# Fitting a helical minibinder to a gas vesicle protein

How can a small protein cover exposed hydrophobic side chains while also suiting the polar and charged groups beside them? That is the problem posed by this site on a gas vesicle protein from Kineosporia, where aromatic and aliphatic residues share helices and loops with acids, bases and open backbone.

Target sequence, possibly one domain of the protein: MSRVTPLPMHSHMSDDTLAMGTMTLEPVPVAAGDPILRLFASIAEQASFELGITVAVDGALVSGALVGQDEWLRLLGQTMNGGESIATSLRRYLNKGLHEAVTEVIEPMRNDPRPEEYEYLHLKNARYVMGETFVPTPPGDPVLWRGRIEHISGWSWGTLSTPG

Starting binder, 78 residues forming two helices: GREERLKILKHNIDKSQTNIDQLKSMYAAIERILAEKGGRMTEKEISMYRLALVLADEKIANFSALKAKATAEYEALL

Co-folded model of the target and the binder:
């Protein structure tokens, strides 16, 4: 079976002439989703910074600050251990290893992963934008948010917020 | 009224500055990554990082212009 791809206008691109024992050389699959978001995820993992961003995912808007996976996991561990009350103190005691346990379950990234290997975007201080409101609604605390980049249908710089 | 407009303008000025600071931080991070790891990158990877530098510069300029406009209006209402 010959493979004729409708990909590129031919000309000079690749030729598939070396396929002895194979048909048409196929390009390496490109990871789904916006490669610019994958690049931002990789930069955030390699360097300590945060970037305000708003994303559209599954019909919702989520607004927050992009951070790396390692920082996101650190914050998750702190969130589970936060606050002081009898119930909160007991919960903190029971969860004292949560940060380390979650880190062990989530597969560590290999050294120097390429941008296309980043599957998730991690946000801190996140809120869903629901019409003219946010969820969680200020002054309630925002959330940590993690989502697959391939499910993000659009994005824009900066967070959405209201004055005051 | 005037007081509500000043509050909105102040918010927009502060938000623009936050965006500018974050983009400058990302720009510096990209420069460090290229300097430290550029020799081990593919040409595609290098091109993506350089695109991000261009995008960051463009957005810094856009937010700077927004901040300047909001600042001028704010000062005119004082």
């Amino acid at each position: 079976m010959s493979r004729v791809t409708p990909l590129p206008m031919h000309s000079h691109m690749s030729d598939d002439t070396l396929a002895m024992g194979t048909m048409t050389l196929e390009p390496v699959p490109v990871a789904a989703g916006d490669p610019i978001l994958r690049l931002f995820a990789s930069i955030a993992e390699q360097a300590s910074f945060e970037l305000g961003i708003t994303v559209a995912v599954d019909g919702a808007l989520v607004s927050g600050a992009l951070v790396g996976q390692d920082e996101w996991l650190r914050l998750l561990g702190q969130t589970m251990n936060g606050g002081e009350s009898i119930a909160t103190s007991l919960r903190r005691y029971l969860n004292k290893g949560l940060h380390e346990a979650v880190t062990e379950v989530i597969e560590p990234m290999r050294n120097d992963p390429r941008p296309e290997e980043y599957e998730y975007l991690h946000l801190k201080n996140a809120r869903y934008v629901m019409g003219e409101t946010f969820v969680p609604t200020p002054p309630g605390d925002p959330v940590l948010w993690r989502g697959r980049i391939e499910h993000i249908s659009g994005w824009s710089w900066g967070t959405l917020s209201t004055p005051g | 009224g005037r007081e509500e407009r000043l509050k909105i303008l102040k918010h927009n000025i502060d938000k623009s500055q936050t965006n500018i600071d974050q983009l400058k931080s990302m720009y510096a991070a990209i420069e460090r990554i290229l300097a430290e790891k550029g020799g081990r990158m593919t040409e595609k990877e290098i091109s993506m990082y350089r695109l991000a530098l261009v995008l960051a510069d463009e957005k810094i300029a856009n937010f700077s212009a927004l901040k300047a406009k909001a600042t001028a209006e704010y000062e005119a209402l004082l």

All structures and binding outcomes described here come from computational prediction, and none is measured. Each round makes one mutation in the working design, meaning the best binder so far, and is judged against it.

## The hydrophobic patch and its border

Round 1. What does M26→E do? M26, in the binder's first helix, rests against the target's aromatic F40, F49 and W157.

Result: The variant scores far below the working design, and no reliable bound arrangement is predicted. The likely cause is the cost of stripping water from a carboxylate and placing it among rings that cannot balance its charge.

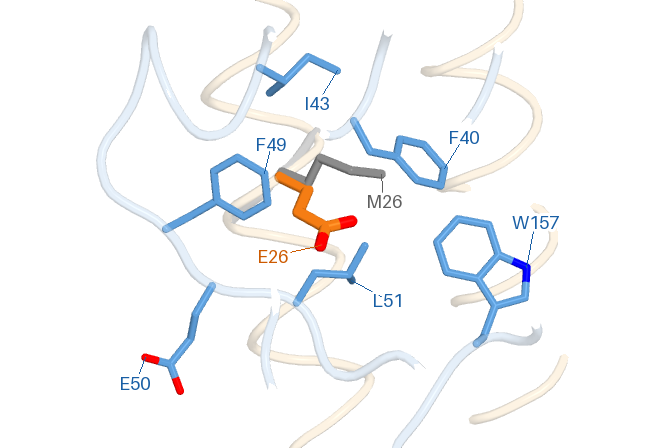
M26→E laid onto the earlier design's pose, with the old side chain gray, the new one orange, and target F40, I43, F49, E50, L51 and W157 blue. In every panel, a dashed line is a polar contact in that particular model; the text goes by what most predictions agree on, which may be fewer bonds.

Round 2. What follows from Y49→L? This tyrosine in the binder's second helix contacts target L39 and I43 and hydrogen bonds to target Q46.

Result: The mutation is predicted to be severely damaging, and the binder can no longer be placed with confidence. Leucine is hydrophobic too, so the position probably depends on tyrosine's reach, ring or hydroxyl.

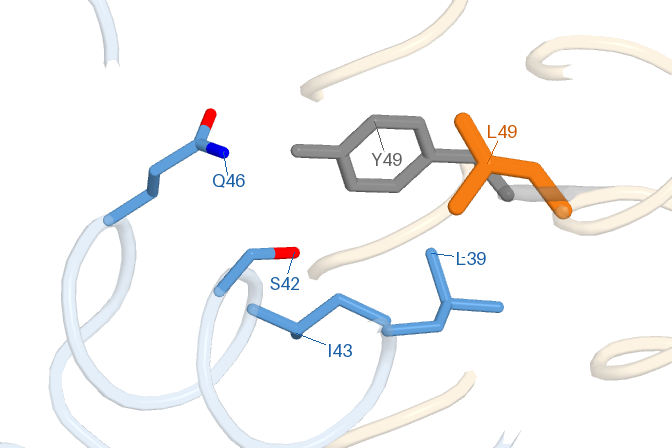
Y49→L beside target L39, S42, I43 and Q46.

Round 3. How does A29→L fare? The alanine, in the first helix, only grazes target I43, A47 and F49.

Result: Leucine is inferior by the score. It settles against all three residues, while binder K15 gains contact with target T159 and binder L51 with target I36. However, binder K37 and R40 lose their salt bridges to target D112, as does binder E45 to target R114. Such scattered changes suggest that the added bulk shifts the whole binder.

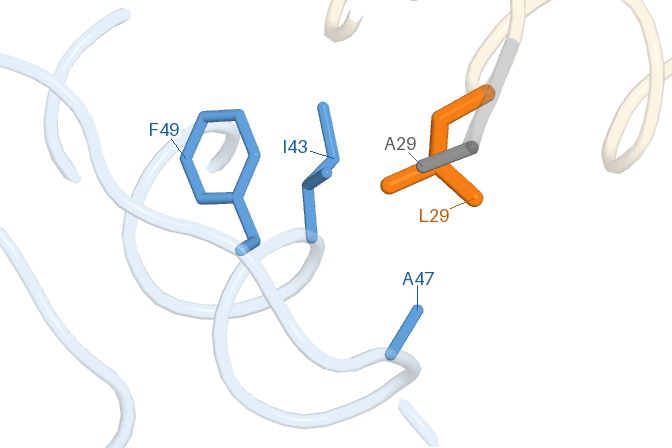
A29→L with target I43, A47 and F49.

## Along the target's C-terminal loop

Round 4. What happens with K7→L? This lysine, early in the first helix, brushes target G164.

Result: The mutation is predicted to be tolerated, with no gain, and is not kept. Leucine makes only glancing contact with target P163, so the position seems too peripheral to matter much.

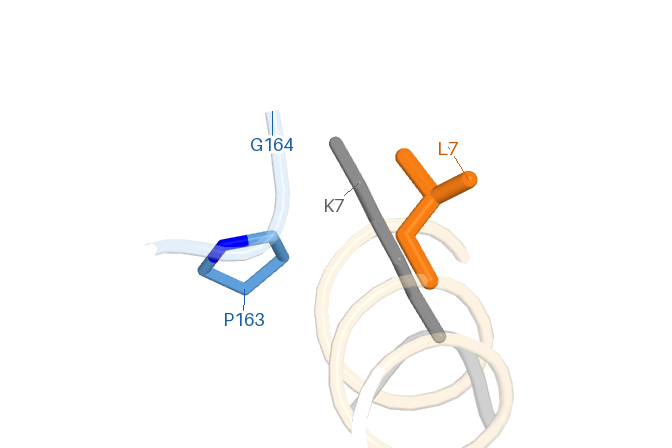
K7→L near target P163 and G164.

Round 5. What is the effect of K59→L? The lysine reaches from the second helix to lie against target W157.

Result: The change is expected to reduce affinity. Leucine still meets W157, and binder H11 gains packing against target S161, but binder I8 leaves target P163. Lysine's long chain and charged tip may suit the tryptophan ring better than a shorter, branched group.

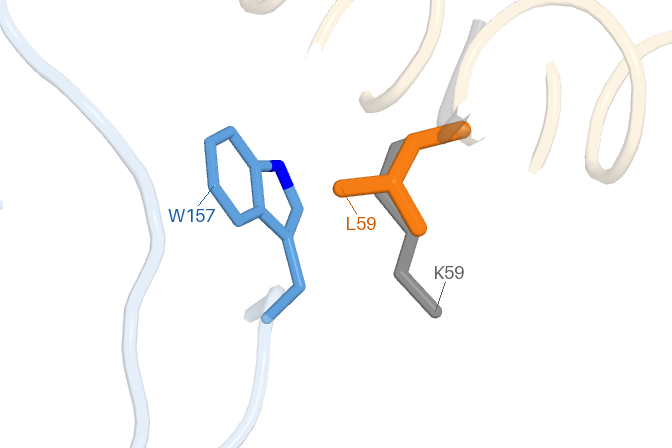
K59→L beside target W157.

## Around the central contacts

Round 6. What does A29→V bring? Here a compact, branched side chain replaces the alanine that skims target I43, A47 and F49.

Result: The variant scores level with the working design, so alanine stays. Valine contacts target I43 and A47, and elsewhere it shows the same gains and losses as leucine in round 3. The broken salt bridges are therefore unlikely to explain leucine's penalty alone, and its greater size is a more plausible cause.

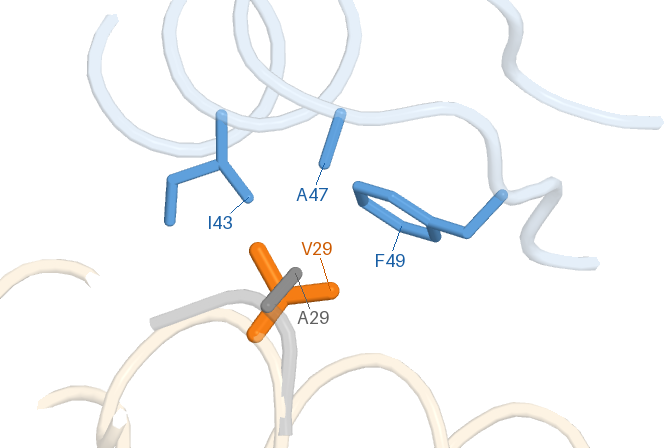
A29→V with target I43, A47 and F49.

Round 7. How does N19→S compare? The asparagine, in the first helix, lightly touches target G158.

Result: Serine is neither superior nor inferior by the score and is not adopted. It has no lasting contact with the target, which suggests that asparagine's light touch contributes little.

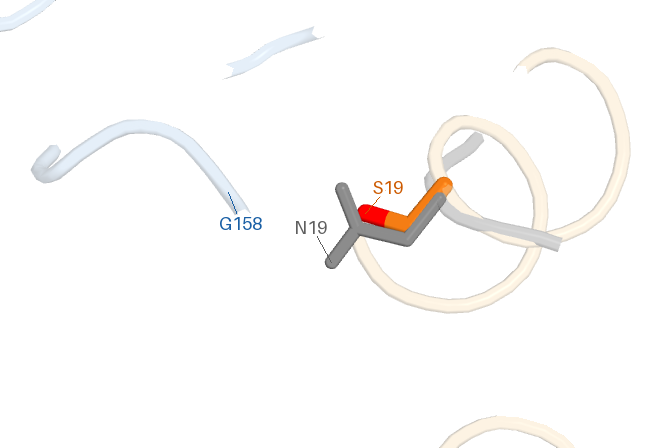
N19→S near target G158.

Round 8. What comes of I60→V? This isoleucine in the second helix makes no consistent contact with the target.

Result: The two designs score about the same, and isoleucine is retained. Valine also stays clear of the target, and the binder apparently accommodates the loss of one carbon.

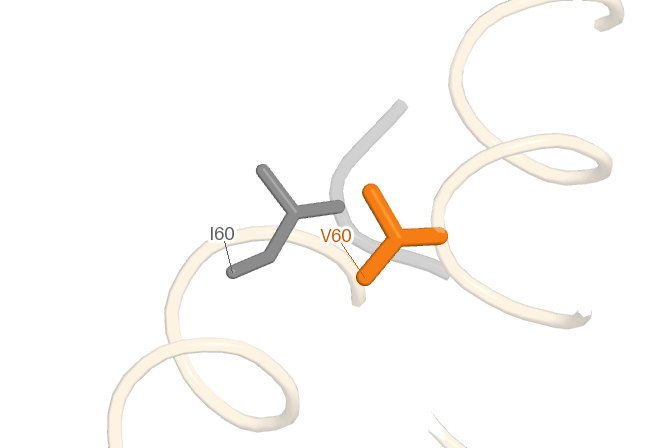
I60→V, with no target residue near enough to draw.

Round 9. What does Q22→H do? Binder Q22 lies along target E50 and L51 and hydrogen bonds to the backbone of target G52.

Result: Histidine scores below glutamine. It preserves those local contacts, yet binder I8 loses target P163, and binder K37 and R40 lose their salt bridges to target D112. Perhaps the rigid ring can make the backbone bond only by moving the binder, although the local contacts do not explain the drop.

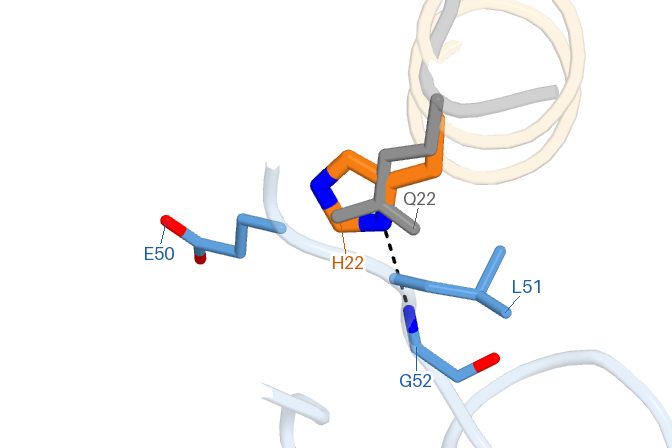
Q22→H with target E50, L51 and G52.

Round 10. What is the effect of I33→A? The isoleucine, late in the first helix, leans on target I43 and Q46.

Result: Affinity is expected to fall. Alanine only just reaches I43 and no longer meets Q46, so it probably leaves uncovered a stretch of target helix that isoleucine shields.

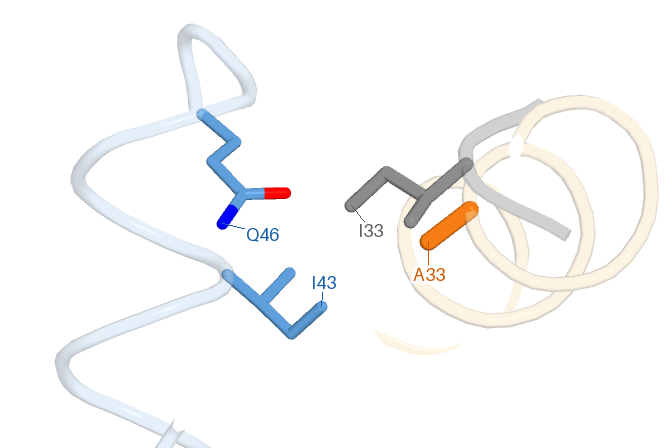
I33→A beside target I43 and Q46.

## The polar flanks and the aromatic cluster

Round 11. How does K15→Y fare? Binder K15 donates a hydrogen bond to the backbone of target T159.

Result: Tyrosine is predicted to be tolerated but offers no advantage, and lysine remains. The new residue also bonds to the T159 backbone, suggesting that a long side chain with a polar tip serves here, charged or not.

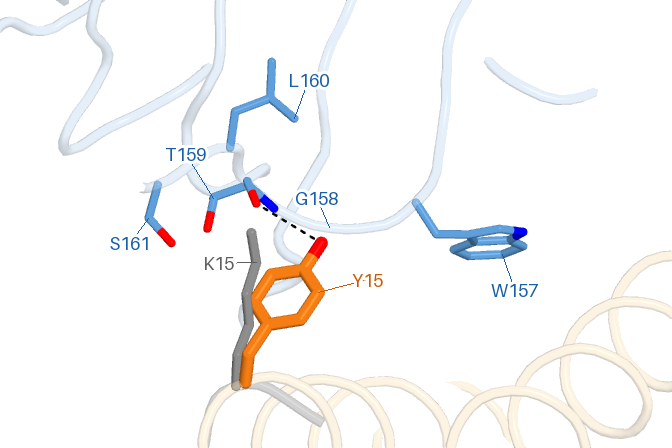
K15→Y along target W157, G158, T159, L160 and S161.

Round 12. What follows from E45→D? The glutamate, near the start of the second helix, forms a salt bridge with target R114.

Result: The score is essentially unchanged, and the working design stays as it is. The shorter aspartate scarcely reaches R114, and the bridge from binder R40 to target D112 also disappears. These ion pairs seem to add little, perhaps because water competes for them.

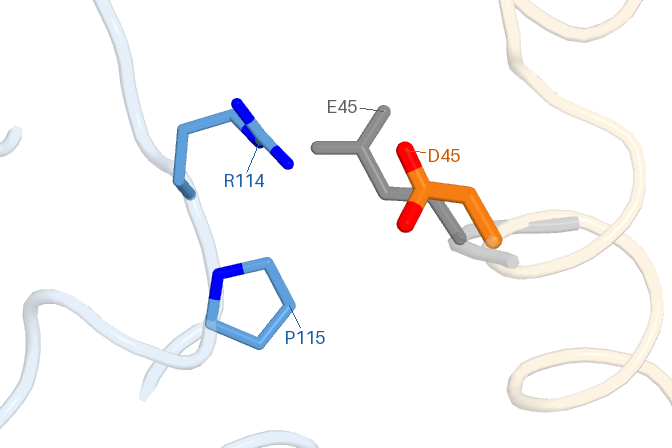
E45→D near target R114 and P115.

Round 13. What happens with M26→F? The binder's flexible methionine sits among target F40, F49 and W157.

Result: The variant scores far above the working design and replaces it. Phenylalanine keeps those partners and adds target I43 and L51, while binder A29 now rests on target F49. Binder R40 loses its salt bridge to target D112, and binder M48 its contact with target P35. A broad, rigid ring probably fills the hydrophobic hollow more completely, which also fits the poor showing of glutamate here.

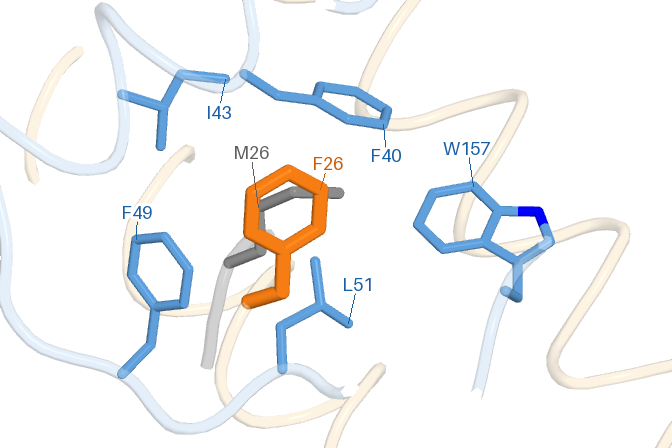
M26→F among target F40, I43, F49, L51 and W157.

Round 14. What does E45→S bring? In the working design, which now carries F26, binder E45 has no stable partner on the target.

Result: The mutation is predicted to be advantageous and is carried forward. Serine itself only skirts target P113, R114 and P115, but its neighbours adjust. Binder K37 bonds to the backbone of target R110, binder M41 meets target P113, and binder Y49 trades its hydrogen bond to target Q46 for one to the backbone of target S42. A small, neutral residue may let this end sit closer. Aspartate gives no such benefit, though it is tested without F26.

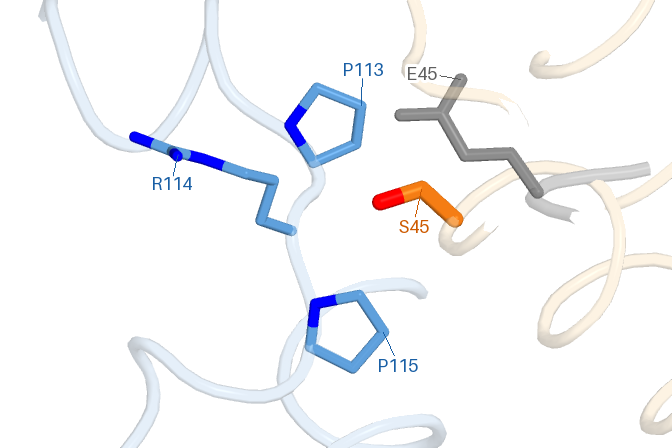
E45→S near target P113, R114 and P115.

## Facing the target's helix and beyond

Round 15. How does A52→F compare? This alanine in the second helix sits against target L39.

Result: The variant is far inferior by the score and yields no trustworthy model of the complex. Since even alanine reaches the target here, there is probably no room for a ring.

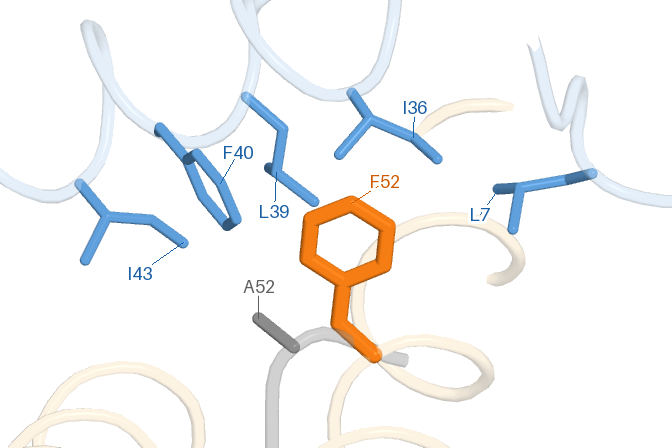
A52→F with target L7, I36, L39, F40 and I43.

Round 16. What comes of Y49→Q? Binder Y49 now contacts target L39, I43, P113 and P115, and hydrogen bonds to both the backbone and side chain of target S42.

Result: Glutamine is expected to reduce affinity. It makes only faint contact with target I43 and Q46, while binder K37 loses its bond to target Q46 and binder M41 leaves target P113. Together with round 2, this suggests that neither polarity nor hydrophobicity alone replaces a ring bearing a hydroxyl.

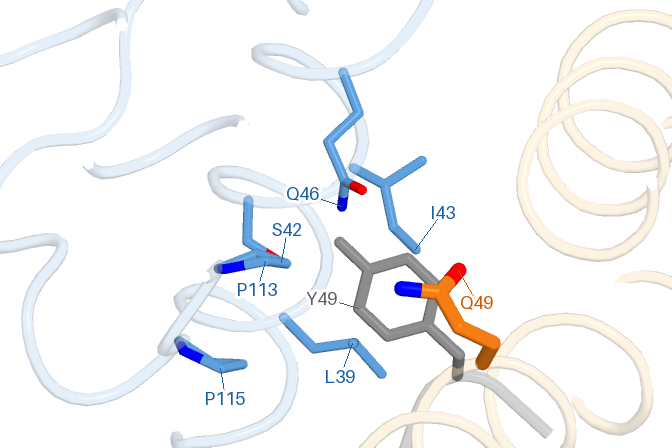
Y49→Q among target L39, S42, I43, Q46, P113 and P115.

Round 17. What does A29→L do in a binder carrying F26 and S45? The alanine now lies against target F49.

Result: The mutation is predicted to be strongly damaging. Leucine contacts target I43, A47 and F49, but binder I33, M41 and M48 lose their contacts with target A47, P113 and L39, respectively. It probably acts as a wedge, and a closer-fitting interface could explain why the penalty is larger than in round 3.

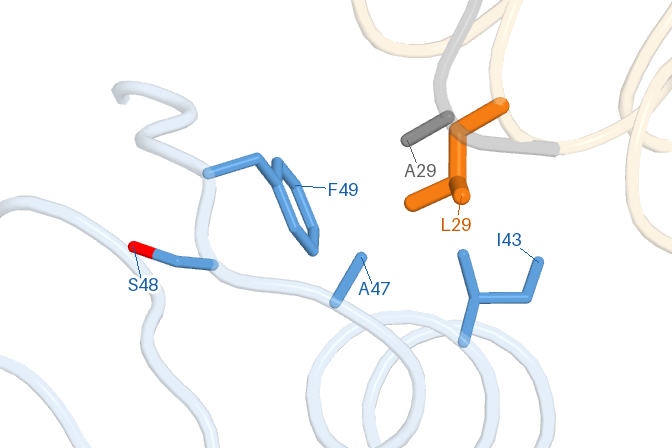
A29→L with target I43, A47, S48 and F49.

Round 18. What is the effect of T71→I? The threonine, late in the second helix, has no regular contact with the target.

Result: Isoleucine scores on a par with threonine and is not kept. It does not engage the target either, which likely accounts for the lack of effect.

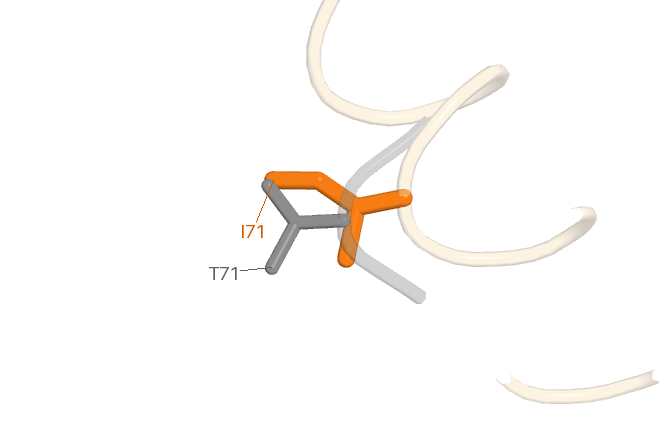
T71→I, with no target residue close enough to show.

## The whole interface

The best design combines M26→F and E45→S. It scores far above the starting binder, and its interface is predicted with confidence.

Final sequence: GREERLKILKHNIDKSQTNIDQLKSFYAAIERILAEKGGRMTEKSISMYRLALVLADEKIANFSALKAKATAEYEALL

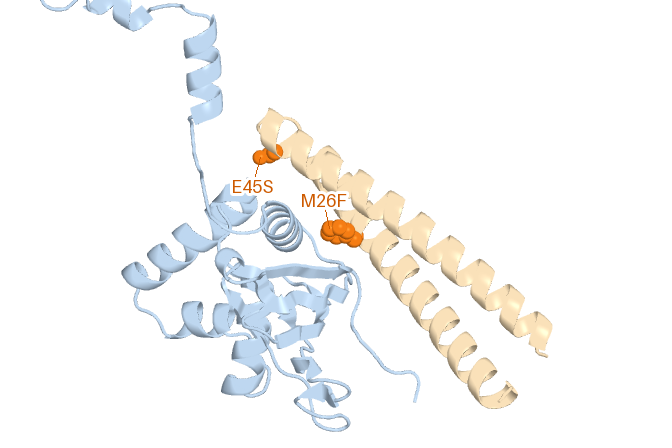
The final complex, with the target pale blue, the binder pale orange, and the side chains changed by M26→F and E45→S as orange spheres.

What does this target want from a binder? The predictions favor two aromatic anchors: phenylalanine at binder position 26, among target F40, I43, F49, L51 and W157, and tyrosine at position 49, spanning target L39, I43, P113 and P115 while bonding to S42. In support, they favor binder I33 against the target helix, binder Q22 at the backbone of target G52, and binder K59 along target W157.

They also favor small residues where the proteins approach closely, with alanine at binder positions 29 and 52 and serine at 45. Binder positions 7, 15, 19, 60 and 71 accept the substitutions tried, and the peripheral salt bridges appear dispensable. The changes to avoid, by these predictions, are a negative charge at 26, loss of the tyrosine at 49, trimming of 33, and bulky side chains at 29 or 52.